# Fitting a nanobody to an acidic helical surface

How can a binder cover greasy side chains that lie among negative charges? Nonpolar groups favor burial, whereas carboxylates give up their water reluctantly unless they receive hydrogen bonds or a countercharge in return. The target here, a carrier domain-containing protein, posed that problem with a largely helical site where glutamates mingled with methionine, leucine and phenylalanine. All structures and outcomes below came from computation, not from measurement.

Target sequence: MSQEINKHVARAIVELAIFLEFSGDDALNPDAAMQGLEQLASTLQIMDLESKSSLCSQFKSIAIEYSDEQAEFVESLGEALGLIEE

Starting nanobody (VHH): QVQLQESGGGLVQPGGSLRLSCAASGFNLRYHVMSWVRQAPGEGREWVSAIGLFRDTPYYADSVKGRFTIARDNVKNTLYLLMDSLKSDDTAVYYCARAGAVTIDLDNLAIWGQGTQVTVSS

In silico complex, binder last:
Amino acid sequence: MSQEINKHVARAIVELAIFLEFSGDDALNPDAAMQGLEQLASTLQIMDLESKSSLCSQFKSIAIEYSDEQAEFVESLGEALGLIEE
Amino acid sequence: QVQLQESGGGLVQPGGSLRLSCAASGFNLRYHVMSWVRQAPGEGREWVSAIGLFRDTPYYADSVKGRFTIARDNVKNTLYLLMDSLKSDDTAVYYCARAGAVTIDLDNLAIWGQGTQVTVSS
């Protein structure tokens, strides 16, 4: 049986990603936001496939709590972070 | 099948303008960081511009800042590079590329188009 990622950890990642992606340029330097997302993606990519799959599934579940553009971003976050096999 | 196809290049005089297009198929552009990269004859690849995920946050190399504009049309699934005030230094083959993850690092750009030639010459 696969270990599921703790839901609060998944939610923290989502909230951080939303902060990095949706902050205004006055609140967060765009280069710094990109670097933050790059570091997040790089660290999460080290996980094994089962953990990546669990996290991506939880992103889709958490997306229900959002609306409009943020919901779509959270739902597709696994793809953006390079956690989905292509 | 995941593919990128650039178009819109050509010959233009210094000070002129061009709009490059990059049509994507097999994936949704909005879910990926997309970049424009250029390669002048006899030189290495130079990152030019990137567009962020959902907010379309633009990023530019210092050499093109203020002259080039990156944009994305999610309905047509097409990336654009609007180039104004072109100089001879801008002569290059221009590629659009998709990162495998959030990155503008050339070594981690996984999907590339065939390129479109831009020549700035009097």

Residues are numbered sequentially along each chain, without an antibody numbering scheme. The nanobody used all three of its binding loops, CDR1, CDR2 and CDR3. Each mutant was built on and compared with the reference, meaning the best design up to that point.

## Leu53Arg

Replacing Leu53 in CDR2 with arginine gave a poorer predicted binder. The leucine had rested against the target's Ala80, and the mutant could not be placed with confidence. Although a positive charge might seem suited to an acidic target, alanine's methyl group probably made this spot better for a nonpolar partner.

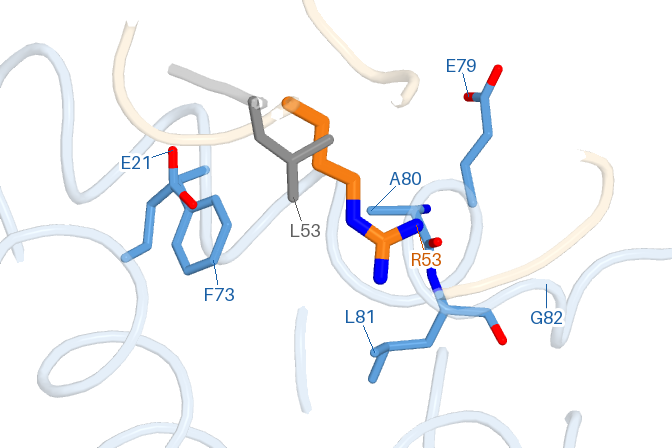
Leu53Arg overlaid on the reference pose, with the old side chain gray, the new one orange and target residues, including Glu21 and Ala80, blue. Throughout, dashed lines are the polar contacts of just the one model drawn; the text counts only contacts that most of the models share.

## Phe54Tyr

Predicted affinity fell with Phe54Tyr in CDR2. The phenylalanine had packed against the target's Glu69, Glu72 and Phe73, while its backbone hydrogen-bonded to Glu21. Tyrosine adds only a hydroxyl, which may have been costly to accommodate there, though no reliable pose emerged to confirm this.

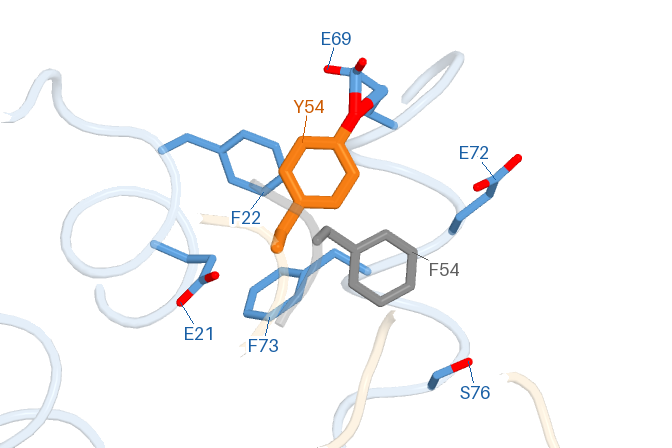
Phe54Tyr among the target's Glu21, Glu69, Glu72 and Phe73.

## Thr103His

The CDR3 mutant Thr103His ranked about level with the reference and was not kept. Histidine still lay against the target's Glu38 but lacked threonine's hydrogen bond to it. Elsewhere, the binder's Phe54 and Val102 gained contacts while its Tyr31 and Leu53 lost some, so the effects may have cancelled.

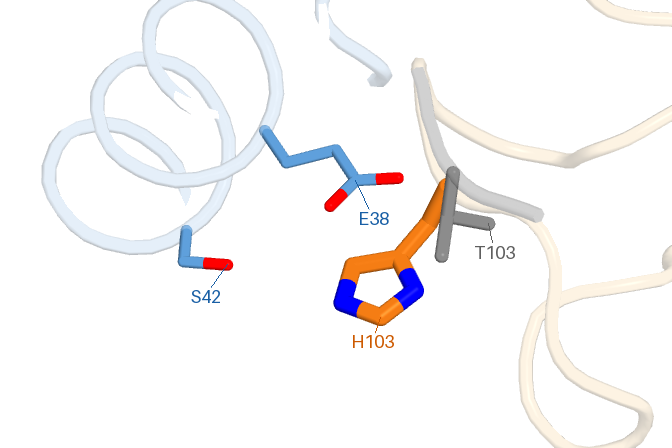
Thr103His beside the target's Glu38 and Ser42.

## Ile104Asp

With Ile104Asp in CDR3, the nanobody underperformed in silico. The isoleucine's backbone had hydrogen-bonded to the target's Glu38. The mutant's placement was uncertain, but bringing a new carboxylate close to that glutamate would plausibly cause repulsion.

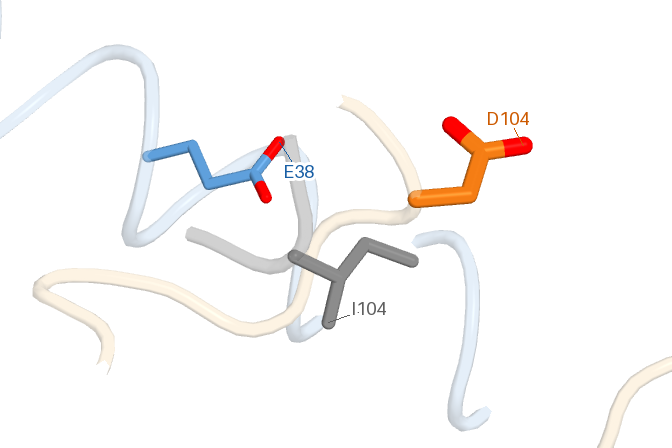
Ile104Asp superimposed on the reference pose near the target's Glu38.

## Gly52Ala

Changing Gly52 in CDR2 to alanine left predicted affinity essentially unchanged. Glycine had made no steady contact, and the added methyl only grazed the target's Met34, apparently burying too little surface to matter. Glycine stayed.

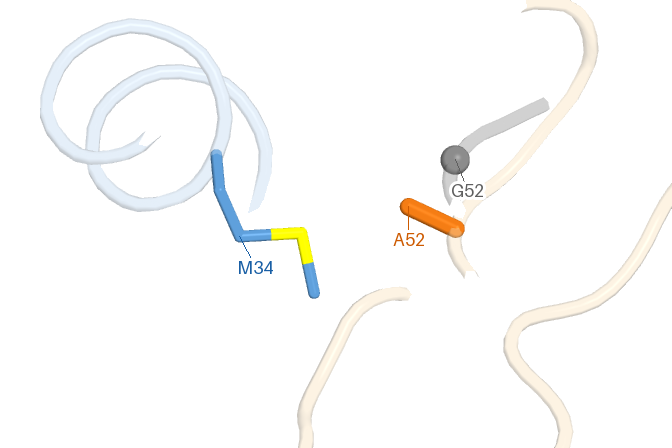
Gly52Ala next to the target's Met34.

## Val33Pro

Val33Pro, in CDR1, ranked worse. Valine had made a nonpolar contact with the target's Met34, and the mutant yielded no dependable complex. Proline is also nonpolar, but it restricts the backbone and removes an amide hydrogen, either of which could have distorted the loop.

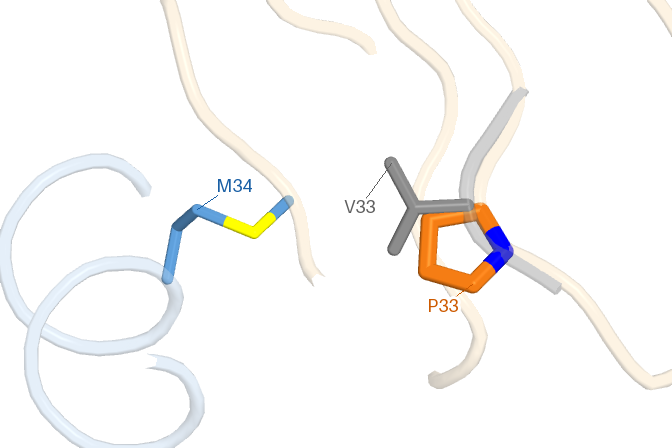
Val33Pro laid onto the reference pose beside the target's Met34.

## Arg30Gly and Val102Tyr

The mutant combining Arg30Gly in CDR1 with Val102Tyr in CDR3 was expected to be a weaker binder. Arg30 had formed salt bridges with the target's Glu69 and Glu72. Val102 had touched the target's Leu37 and shared a backbone hydrogen bond with its Ala80. Lost charge pairing or crowding by the larger ring could have been responsible, but the changes came together and the new pose was unresolved.

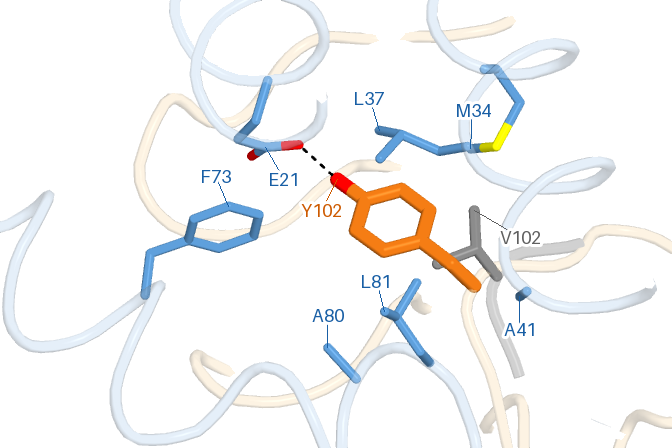
Val102Tyr with the target's Met34, Leu37, Ala80 and Leu81.

## Arg55Tyr and Val102Ile

Pairing Arg55Tyr in CDR2 with Val102Ile in CDR3 lowered predicted affinity. The arginine had hydrogen-bonded to the target's backbone at Glu21, Phe22 and Ser23, an arrangement that a rigid tyrosine would struggle to copy. Isoleucine also added bulk where valine had met the target's Leu37. No trustworthy pose resulted, and neither change could be blamed alone.

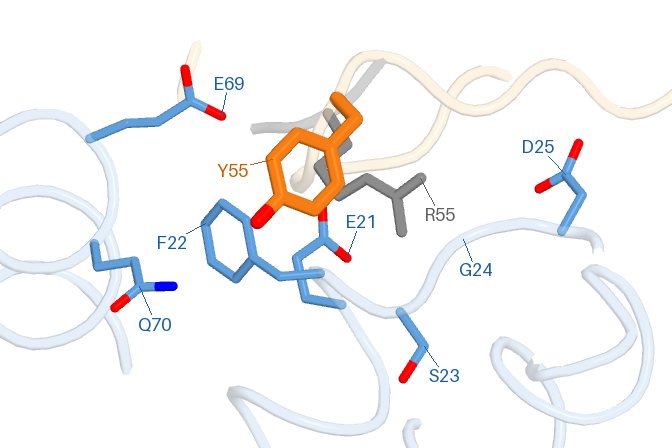
Arg55Tyr overlaid on the reference pose near the target's Glu21, Phe22 and Ser23.

## Asn28Thr

Asn28Thr, in CDR1, ranked better and became the new reference. Neither asparagine nor threonine touched the target consistently, and the binder's Arg55 lost its packing against the target's Phe22, so the contacts did not explain the gain. Thr28 was carried forward, and some contacts of the other loops differed slightly in this reference.

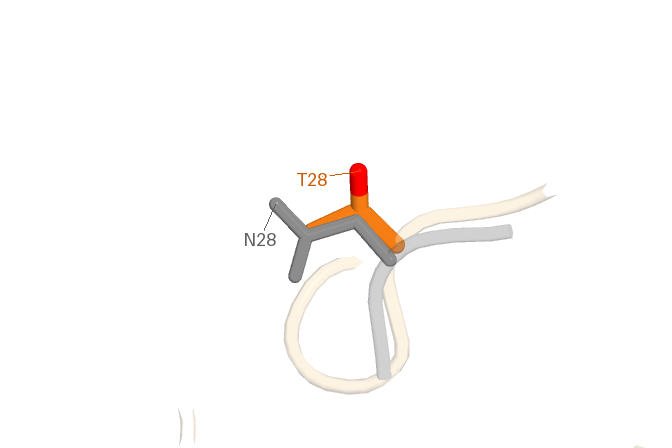
Asn28Thr, with no target residue close enough to be drawn.

## Arg98Gly

Removing the CDR3 side chain through Arg98Gly produced a poorer predicted binder. Arginine had formed a salt bridge with Glu86, in a loop at the target's end, and the mutant had no well-defined placement. Losing that attraction may have mattered, as may the flexibility that glycine introduced at the base of CDR3.

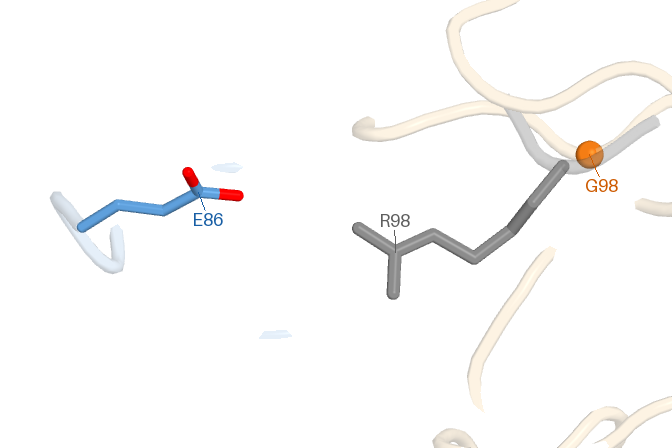
Arg98Gly and the target's Glu86.

## Tyr59Ser

Predicted affinity fell sharply with Tyr59Ser in CDR2. Tyrosine had both hydrogen-bonded to the backbone of the target's Pro30 and leaned on its Met34. The mutant could not be positioned reliably. Serine retains a hydroxyl, but it probably lacked the reach for that bond and the surface for that packing.

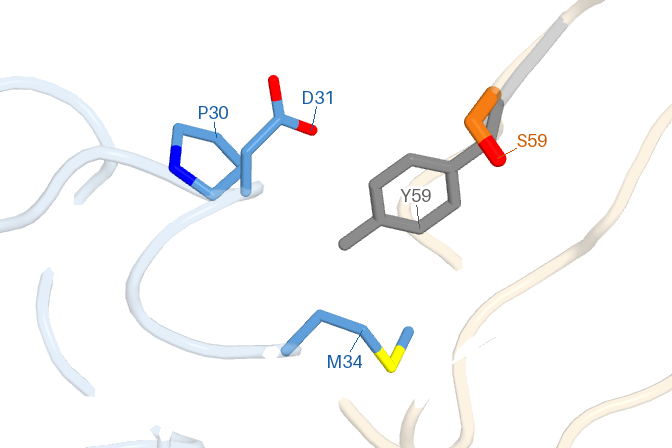
Tyr59Ser superimposed on the reference pose by the target's Pro30, Asp31 and Met34.

## Arg55Gly

The CDR2 mutant Arg55Gly ranked far worse. In the reference, arginine had packed against the target's Glu21, hydrogen-bonded to the backbone of Glu21 and Ser23, and formed a salt bridge with Asp25. No convincing complex was obtained with glycine, which presumably forfeited the side-chain contacts and loosened the loop as well.

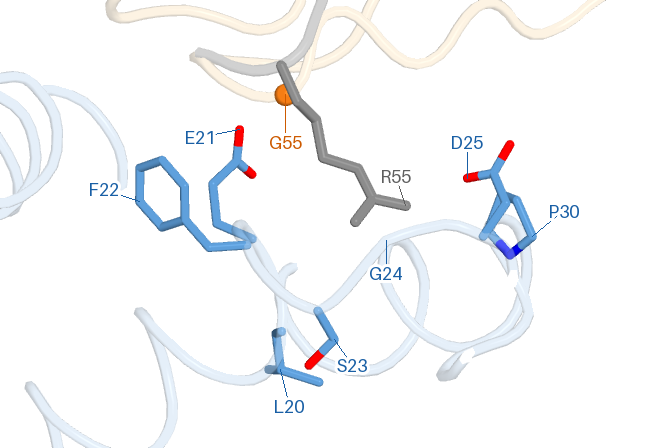
Arg55Gly alongside the target's Glu21, Phe22, Ser23 and Asp25.

## Val102Asn

Val102Asn in CDR3 was expected to make a much weaker binder. Valine had sat against the target's Leu37 and Glu38, with its backbone bonded to that of Ala80. The mutant's pose remained uncertain. Asparagine is similar in size but polar, suggesting that the position depended on nonpolar packing, perhaps also to keep the backbone bond aligned.

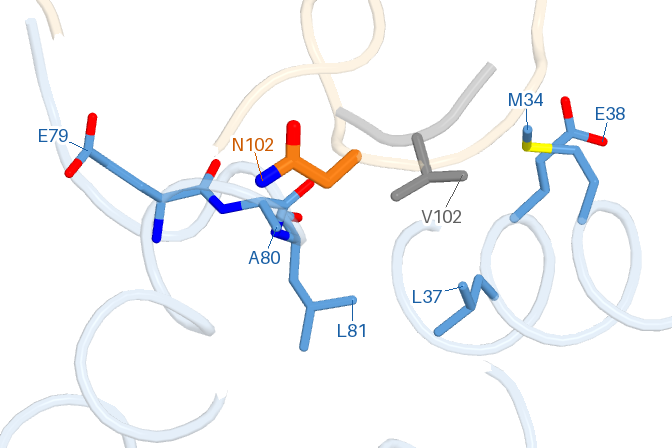
Val102Asn laid onto the reference pose among the target's Leu37, Glu38 and Ala80.

## Phe54Tyr and Thr57Asn

Together, the CDR2 changes Phe54Tyr and Thr57Asn underperformed by a wide margin in silico. Phe54 had contacted the target's Phe22, Glu72 and Phe73, and Thr57 had rested on its Pro30. Both replacements added polarity at packing contacts, and neither could be located confidently. Phe54Tyr had already been unfavorable alone, but on a different reference, so the share due to Thr57Asn was unclear.

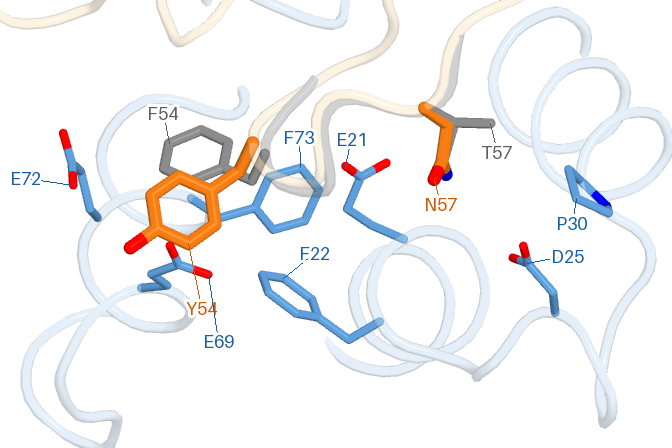
Phe54Tyr and Thr57Asn overlaid on the reference pose with the target's Phe22, Pro30, Glu72 and Phe73.

## Tyr31Ser and Phe54Asn

Combining Tyr31Ser in CDR1 with Phe54Asn in CDR2 gave a far poorer predicted binder. Tyr31 had lain along the target's Glu72, Ser76 and Glu79, hydrogen-bonding to Glu72, while Phe54 had covered the neighboring Phe73. Two small polar side chains probably could not replace the rings along this helix. The mutant gave no clear pose, and the two effects were not separated.

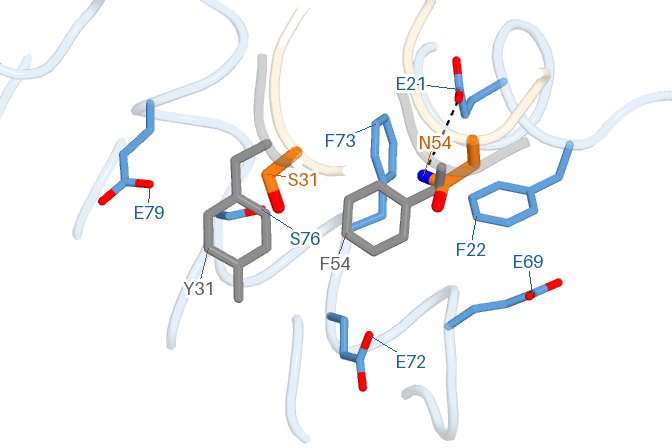
Tyr31Ser and Phe54Asn facing the target's Glu72, Phe73, Ser76 and Glu79.

## Leu53Phe and Arg55Phe

The mutant with Leu53Phe and Arg55Phe, both in CDR2, ranked far worse. Leucine had fitted against the target's Glu21 and Ala80, and arginine had supplied polar contacts to its Glu21, Ser23 and Asp25. A ring may have been too bulky at 53, and at 55 it could not donate hydrogen bonds. Without a dependable pose, either explanation remained possible.

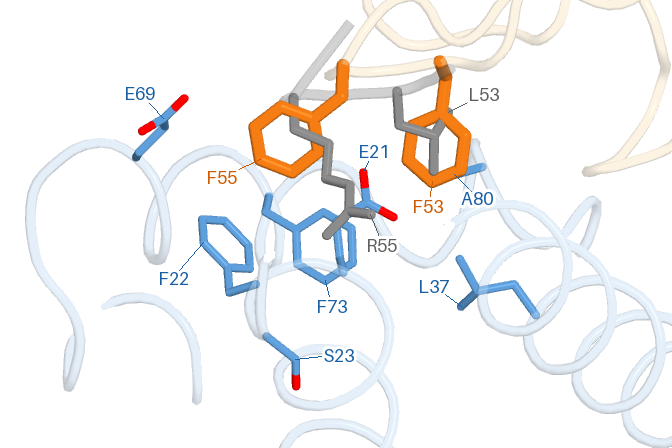
Leu53Phe and Arg55Phe near the target's Glu21, Phe22, Ser23 and Ala80.

## Arg55Gln and Ile104Leu

Predicted affinity rose sharply with Arg55Gln in CDR2 and Ile104Leu in CDR3, and both changes entered the reference. Glutamine gave up arginine's salt bridge and its bonds to the target's backbone. However, it kept the packing and its own backbone hydrogen bond with the target's Glu21, while adding contact with Phe22 and a hydrogen bond to Glu69.

Leu104 preserved the backbone bond to the target's Glu38 and reached its Met34, perhaps because leucine branches farther from the backbone than isoleucine. Elsewhere, the binder's Val102 gained packing against the target's Ala80, and its Leu53 lost touch with the target's Glu21. The new polar contact and the added nonpolar packing were both plausible contributors, so the credit belonged to the pair.

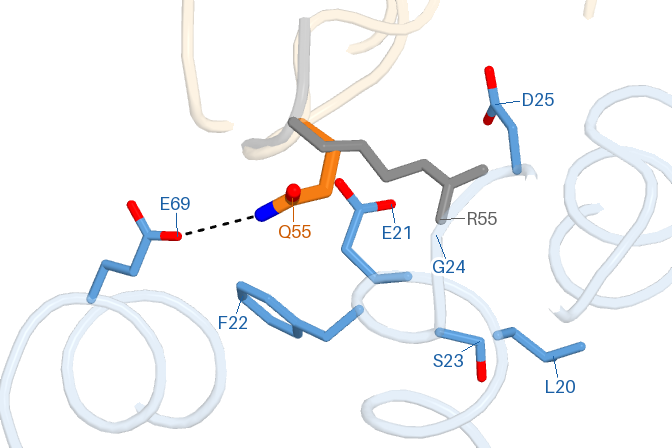
Arg55Gln among the target's Glu21, Phe22, Asp25 and Glu69.

## Asp56Gly

Asp56Gly in CDR2 outperformed the reference in silico and was kept. Neither residue made a steady target contact, and the binder's Arg30 lost its salt bridge to the target's Glu69, so the contacts offered no explanation. Removing a negative charge near an acidic surface might have helped, as might greater backbone freedom.

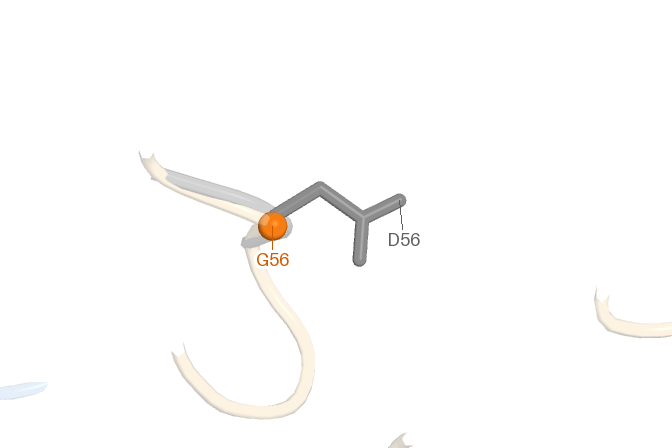
Asp56Gly, with no target residue near enough to appear.

## The resulting nanobody

The best design carried Asn28Thr, Arg55Gln, Asp56Gly and Ile104Leu. It ranked far better than the start, although its interface was predicted with only moderate confidence.

Final sequence: QVQLQESGGGLVQPGGSLRLSCAASGFTLRYHVMSWVRQAPGEGREWVSAIGLFQGTPYYADSVKGRFTIARDNVKNTLYLLMDSLKSDDTAVYYCARAGAVTLDLDNLAIWGQGTQVTVSS

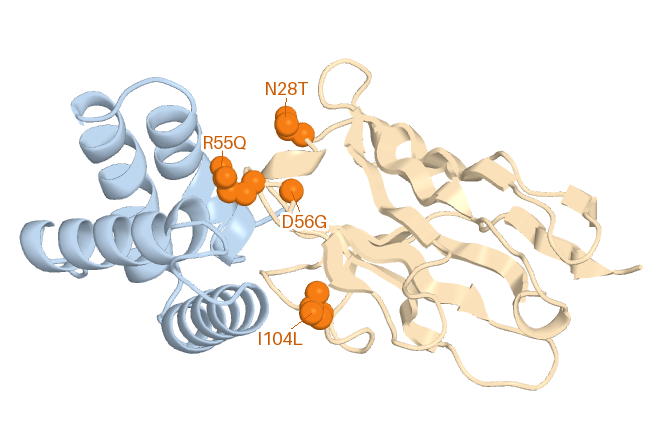
The final complex, with the target pale blue, the binder pale orange and the side chains that differ from the start as orange spheres.

## What this target wants from a binder

The predictions favored aromatic side chains at three binder positions: Tyr31 against the target's Glu72 and Ser76, Phe54 against its Phe22 and Phe73, and Tyr59 against its Pro30 and Met34. Moderately sized aliphatic residues completed the packing, with Val33 and Leu104 on the target's Met34, Leu53 on its Ala80, and Val102 between its Leu37 and Ala80.

For the target's glutamates, the favored design supplied polar partners: Arg30 for Glu72, His32 for Glu79, Gln55 for Glu69 and Thr103 for Glu38. Binder position 55 appeared to suit a flexible hydrogen-bond donor that, at least alongside Leu104, needed no charge. Thr28 and Gly56 were preferred without steady target contacts. Arginine was also preferred to glycine at 98, although its salt bridge was not among the final contacts.

The predictions argued against charge at binder positions 53 (arginine) and 104 (aspartate), and against proline at 33, tyrosine at 54, glycine at 55 and asparagine at 102. Mutants that traded the contacting rings for small polar groups ranked worse, as did the paired changes that put new rings at 53, 55 or 102. Overall, the predictions favored matching each side chain to its immediate neighbors, with nonpolar packing preserved even on this acidic surface.